# Reshaping a minibinder, swap by swap

The target was Activator of Hsp90 ATPase homologue 1/2-like C-terminal domain-containing protein.

Target sequence: MSEDRIESETLIAAPLERVWSLVAQPGFWVADKAGLPGTVAREGESMVARNSEHGDFPVRVEKVEPPTYLAYRWTSAFPGEELREDNSTLVEFTLTQEGEQTRLHVVESGFAALAGSQELRSQNRKDHSEGWPLELDALKTRAEQPSA

Starting binder and first reference: MSEEELEREYEREARRLLREARELFREYGLEEEFREILYYAAEGDKSEVFALLMEGYRRTGDERFSRLHMEFMSKRRPEWKFFELVAREFLEEL

In silico complex, binder last:
């Protein structure tokens, strides 16, 4: 039924603002981490996230509601293409304060509408479904470090 | 496997895939697009190579283009330098 979306979440022992400052940087999840600007992405902002292993991925920030919600589109399966509706997925992050911790929840959707082969669409969805828990765990570790 | 054996295997794989791409693009009369792939591969511009392979799929509907796109995207940095090397060789043959 809902094979068009995937989701993951983690509970982070860090303040909401700390987690937000990491999550909301332009291209944070895609680009090589060196040289990230450290600023919150602006609604409507477009950039190319450059990843030395995987290529260049256009990103467009769709919505920013600080400090709890960020949505962007990106061309995950199609590095090097201009961003379009039929070559991008939507990624949505939601942050919820739960006592002294922050819950970080991600949803990615739109895999079924990607203009590629069925095998490519299925593999892209599978790769991301397996990848998001790893990315969230890495951010959790980073956010829970005192000096980071 | 020794480092030298591994590198020979990387070069053979890069050559195999670039030959497959050449034959496939030629089958559809897309030789100019394949020449562009060689140019960008020789320059190390992975993203342009990936985009041109996917464009082949979008123009033809032939899933072999999508398979090549996926295979090229699966290669890591050590393997990719052999795509650059072989692409330069292919360009010299033109």
């Amino acid at each position: 039924m809902s094979e068009d979306r995937i989701e993951s979440e983690t509970l982070i022992a860090a303040p909401l603002e700390r987690v937000w400052s990491l999550v909301a940087q332009p291209g944070f999840w895609v680009a090589d981490k060196a040289g990230l600007p450290g600023t919150v992405a602006r609604e409507g902002e477009s950039m190319v996230a450059r990843n030395s292993e995987h290529g260049d991925f256009p990103v467009r920030v769709e919505k920013v509601e600080p400090p709890t919600y960020l949505a962007y589109r990106w061309t995950s399966a199609f590095p090097g293409e201009e961003l379009r509706e039929d070559n991008s997925t939507l990624v949505e992050f939601t942050l919820t304060q739960e006592g002294e911790q922050t819950r970080l929840h991600v949803v990615e959707s739109g895999f079924a509408a990607l203009a590629g082969s069925q095998e490519l669409r299925s593999q892209n969805r599978k790769d991301h479904s397996e990848g998001w828990p790893l990315e969230l765990d890495a951010l959790k570790t980073r956010a829970e470090q005192p000096s980071a | 496997m020794s480092e030298e054996e591994l590198e020979r295997e990387y070069e053979r794989e890069a050559r195999r895939l670039l030959r497959e791409a050449r034959e496939l693009f030629r089958e559809y009369g897309l030789e100019e697009e394949f020449r562009e792939i060689l140019y960008y591969a020789a320059e190390g511009d992975k993203s342009e190579v990936f985009a041109l392979l996917m464009e082949g799929y979008r123009r033809t509907g032939d899933e072999r283009f999508s398979r090549l796109h996926m295979e090229f995207m699966s290669k890591r940095r050590p393997e990719w330098k052999f795509f650059e090397l072989v692409a330069r060789e292919f360009l010299e043959e033109l």

However plausible, the structures and binding effects here were predicted, never measured.

## 1. Met70 to Ile, Arg77 to Met

The binder's Met70 rested against the target's Glu119, Leu120 and Gln123, and its Arg77 formed a salt bridge with target Glu53. This design came out behind in the prediction. Ile70 no longer reached Gln123 and Met77 only grazed Glu53; either loss could have been responsible.

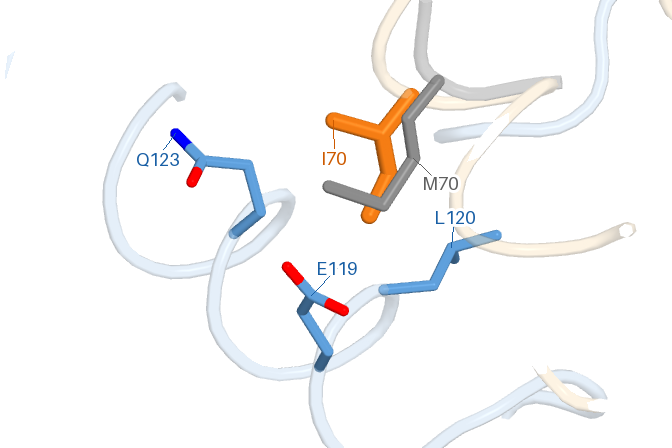
Met70 (gray) to Ile (orange), with target Glu119, Leu120 and Gln123 in blue. In every panel, a dashed line is a polar contact in that particular model; the discussion ignores those that don't recur across predictions.

## 2. Arg58 to Pro, Arg67 to Asp

Binder Arg58 touched the target's Phe78, Glu81 and Ala115 backbone, while Arg67 paired with target Glu119. The swaps were predicted to diminish binding sharply. No reliable bound arrangement emerged; proline may have distorted the binder's third helix, or aspartate repelled Glu119.

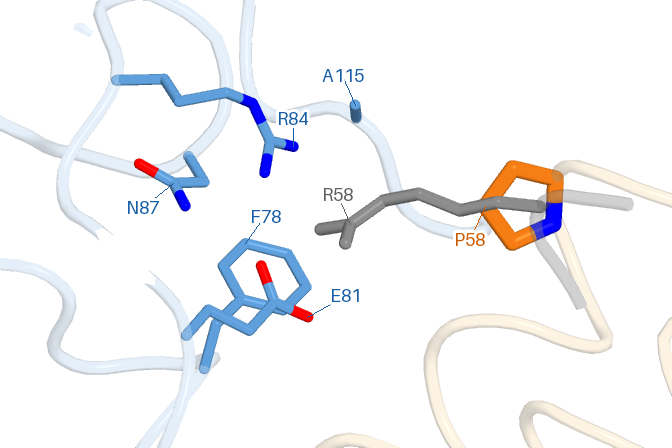
Arg58 to Pro, overlaid on the reference pose near target Phe78, Glu81 and Arg84.

## 3. Lys46 to Thr, Ser47 to Asn

Both binder residues hydrogen-bonded to the target's backbone, Lys46 at Ser52 and Glu53, Ser47 at Asp56. The design was predicted to bind more weakly. Asn47 added contacts with target Asp56 and Gly80, but Thr46 disengaged and binder Arg77's salt bridge disappeared, probably outweighing those gains.

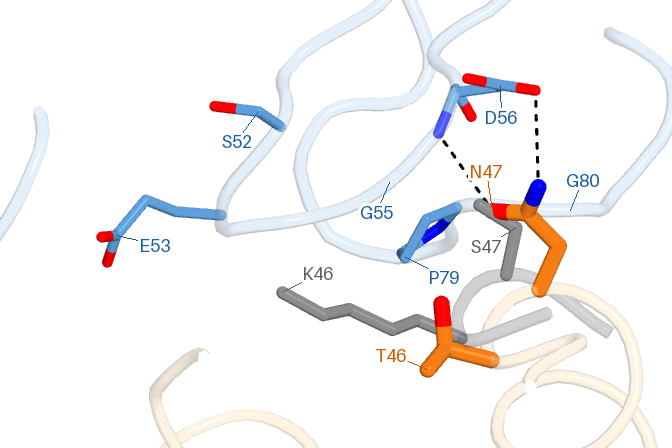
Lys46 to Thr and Ser47 to Asn, near target Ser52, Glu53 and Asp56.

## 4. Ala51 to Gln, Arg58 to Val

Binder Ala51 sat against target Gly80, and binder Arg58 paired with target Glu81. By the model, binding became far less likely. The binder's placement was uncertain, though valine's short, nonpolar side chain plausibly left Glu81 unpartnered.

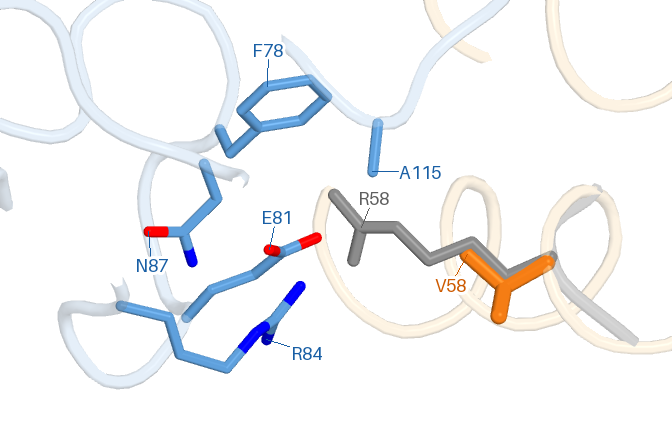
Arg58 to Val, overlaid on the reference pose near target Phe78, Glu81 and Arg84.

## 5. Met54 to Trp, Arg77 to Tyr

Binder Met54 leaned on target Phe78, and Arg77 paired with target Glu53. These swaps were expected to hurt badly. No convincing complex formed, perhaps because one or both bulky rings fitted poorly.

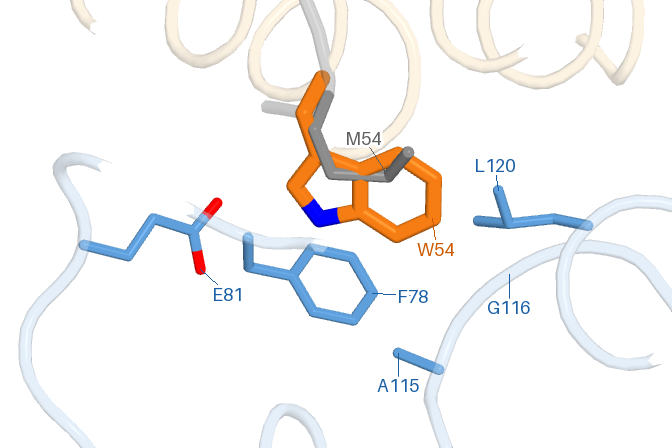
Met54 to Trp, near target Phe78 and Leu120.

## 6. Ala51 to Ile, Glu63 to Asn

Binder Ala51 touched target Gly80, whereas Glu63 merely brushed target Ser117. The prediction put this design far behind. Without a dependable pose, contacts could not explain why.

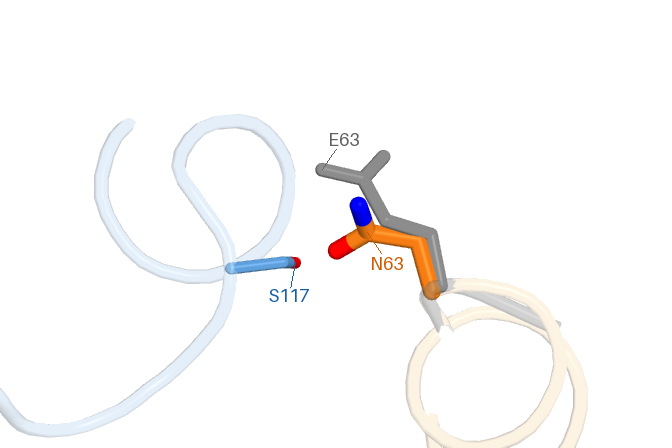
Glu63 to Asn, overlaid on the reference pose near target Ser117.

## 7. Ala51 to Lys, Glu84 to Arg

Unlike Ala51, which met target Gly80, binder Glu84 had no lasting contact. Predicted binding was about unchanged, and the starting design remained the reference. Lys51 skimmed target Pro79, Gly80 and Glu81, while the binder's new Arg84 stayed unengaged. Apparently position 51 could accommodate lysine's long, flexible side chain.

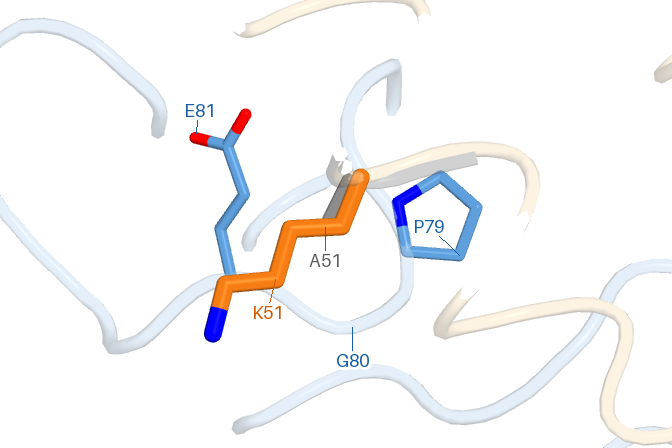
Ala51 to Lys, beside target Pro79, Gly80 and Glu81.

## 8. Met73 to Arg, Arg77 to Asn

Binder Met73 lay against target Pro79, and Arg77 bridged to target Glu53. Predicted to bind more tightly, this design became the reference. Arg73 kept the Pro79 contact and hydrogen-bonded to target Ala77's backbone, while Asn77 bonded to Glu53 through both backbone and side chain. Either set of new bonds may have helped.

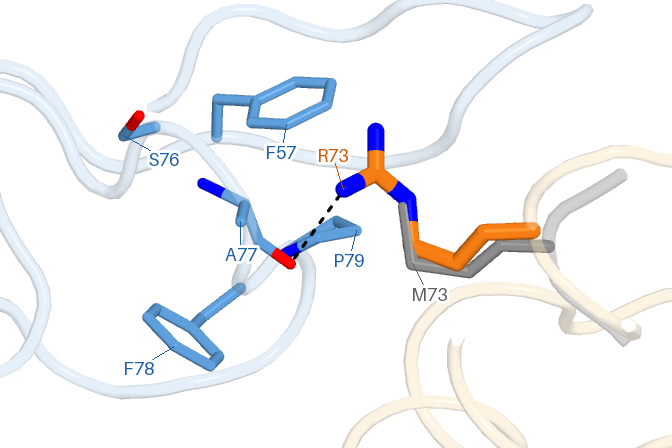
Met73 to Arg, beside target Ala77 and Pro79.

## 9. Met70 to Ile, Asn77 to Asp

Binder Met70 spanned target Glu119, Leu120 and Gln123, and Asn77 held target Glu53. The swaps were expected to hurt. Isoleucine again missed Gln123, and Asp77 put negative charge beside Glu53, both plausible penalties.

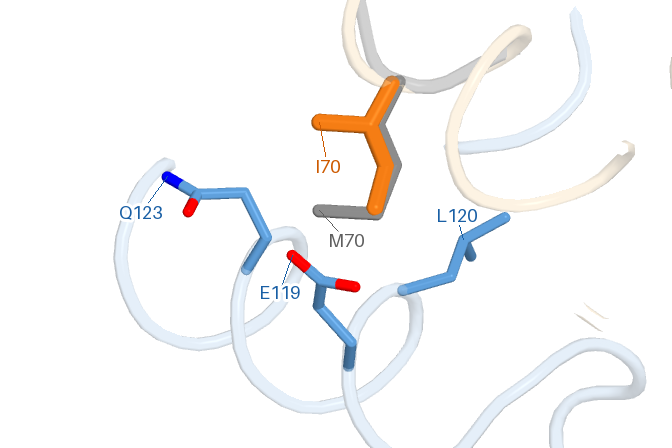
Met70 to Ile, against target Glu119, Leu120 and Gln123.

## 10. Met70 to Asn, Arg73 to Phe

Binder Met70 covered that same target helix, and Arg73 engaged target Ala77 and Pro79. Much weaker binding was predicted. The binder could not be placed reliably; losing methionine's greasy surface or arginine's hydrogen bond might explain it.

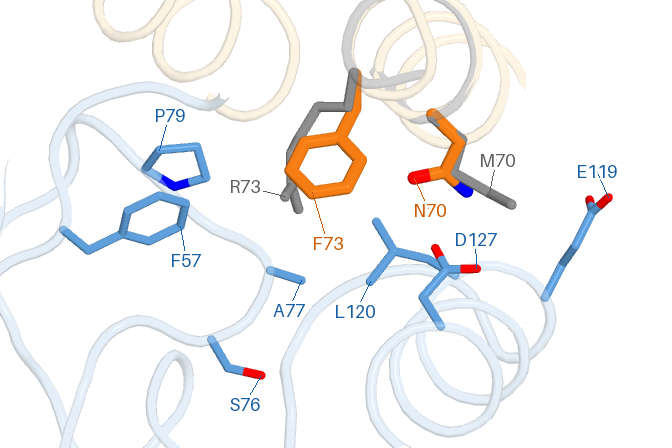
Met70 to Asn and Arg73 to Phe, overlaid on the reference pose near target Ala77, Pro79 and Leu120.

## 11. Phe50 to Ile, Ser66 to Arg

Binder Phe50 pressed against target Pro79, and Ser66 hydrogen-bonded to target Ser117. This design was far less likely to bind, by the model, and its pose was unresolved. Aromatic rings suit proline, so removing one may have mattered, as may crowding by arginine.

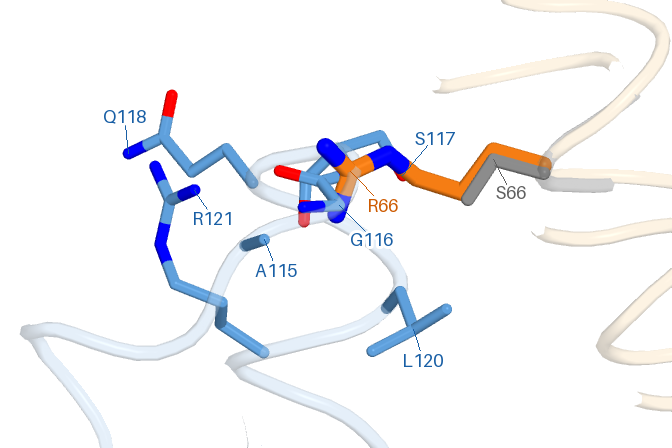
Ser66 to Arg, overlaid on the reference pose near target Ser117, Leu120 and Arg121.

## 12. Ser66 to Asp, Ser74 to Arg

Binder Ser66 bonded to target Ser117, while Ser74 lacked a consistent partner. The swaps were predicted to boost binding, and both joined the reference. Asp66 hydrogen-bonded to Ser117's backbone and side chain and touched target Leu120. Arg74 remained unengaged, suggesting Asp66 mattered more, although neither was tested alone.

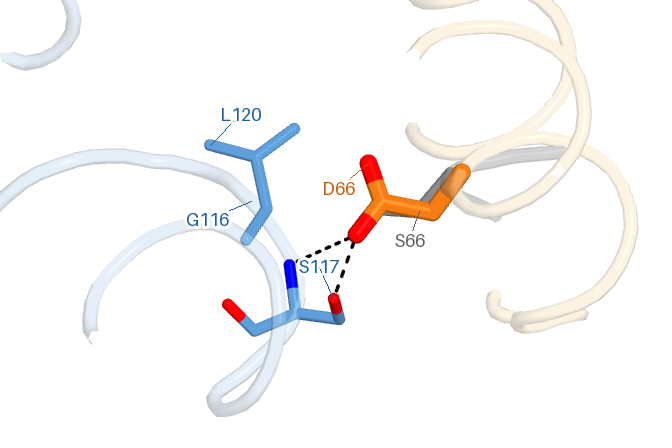
Ser66 to Asp, beside target Gly116, Ser117 and Leu120.

## 13. Asp66 to Glu, Arg73 to Tyr

Binder Asp66 met target Ser117 and Leu120, and Arg73 bonded to target Ala77. The design fell far behind in the prediction. Glu66 preserved aspartate's contacts, whereas Tyr73 touched target Phe57 and Pro79 but lacked the Ala77 bond. That loss was a likely cause, though binder Tyr57 and Glu63 also slipped off Ser117.

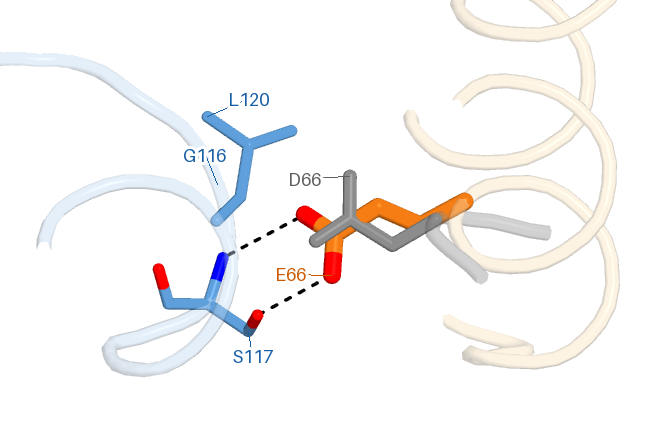
Asp66 to Glu, beside target Gly116, Ser117 and Leu120.

## 14. His69 to Arg, Asn77 to Arg

Binder His69 grazed target Ala77 and Leu120, while Asn77 bonded to target Ser52 and Glu53. The pair of swaps was predicted to diminish binding greatly. Arg69 bonded to Ala77's backbone, but Arg77 held only Ser52, and binder Asp66 lost its bond to target Ser117's backbone. The losses probably dominated.

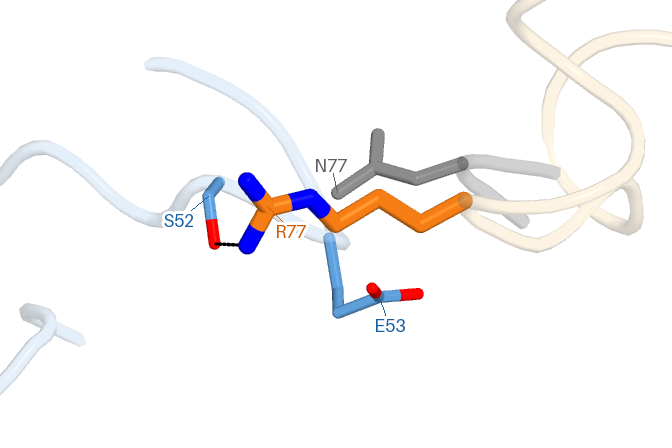
Asn77 to Arg, near target Ser52 and Glu53.

## 15. Tyr57 to Arg, Arg58 to Tyr

Binder Tyr57 rested on target Gly116 and Ser117. Its neighbor Arg58 paired with target Glu81 but sat near the target's positive Arg84. This design came out ahead in the prediction and became the reference. Arg57 made only glancing contact, Tyr58 hydrogen-bonded to both Glu81 and Arg84, and binder Arg76 gained a salt bridge with target Glu53. Relief of charge repulsion, with Glu81 still partnered, may have contributed.

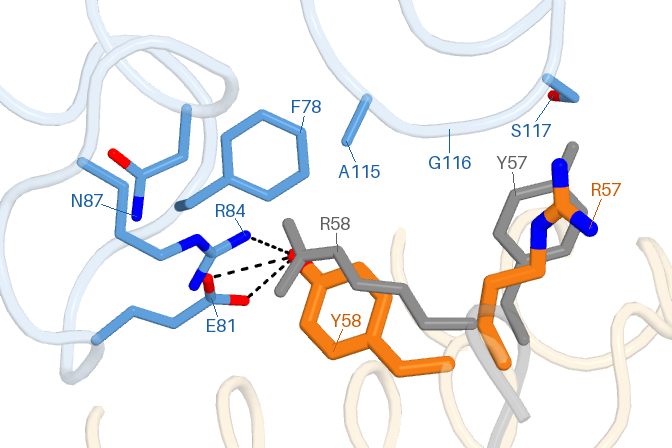
Tyr57 to Arg and Arg58 to Tyr, near target Glu81, Arg84, Gly116 and Ser117.

## What this target wants

Design 15 was the best overall, predicted to bind far more tightly than the start. It carried Arg57, Tyr58, Asp66, Arg73, Arg74 and Asn77.

Final sequence: MSEEELEREYEREARRLLREARELFREYGLEEEFREILYYAAEGDKSEVFALLMEGRYRTGDERFDRLHMEFRRKRNPEWKFFELVAREFLEEL

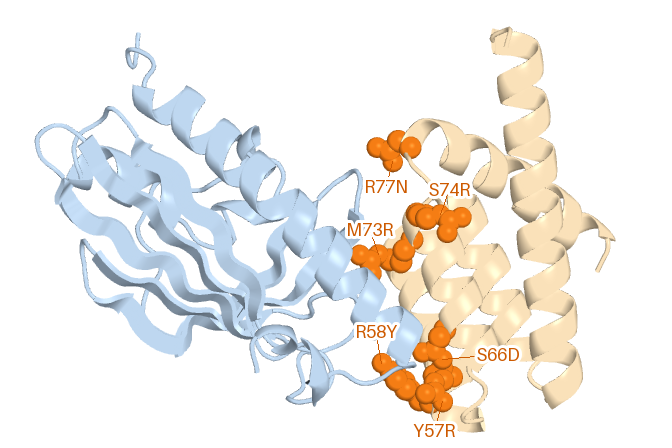
The final complex, with the target pale blue, the binder pale orange and changed side chains as orange spheres.

The predictions favored a hydrophobic center, with binder Phe50, Met54 and Met70 covering target Pro79, Phe78 and Leu120. Around it they favored hydrogen-bonding side chains: Lys46 and Ser47 along the target's backbone, neutral Tyr58 beside target Glu81 and Arg84, short Asp66 at target Ser117, long Arg73 reaching target Ala77, and Asn77 with positive Arg76 at target Glu53.

They disfavored designs that shortened binder Lys46 or Met70, placed proline or valine at 58, introduced aromatics at 54 or 73, or replaced Asn77 with a charged residue. Because swaps always came in pairs, each single-position preference remained an inference.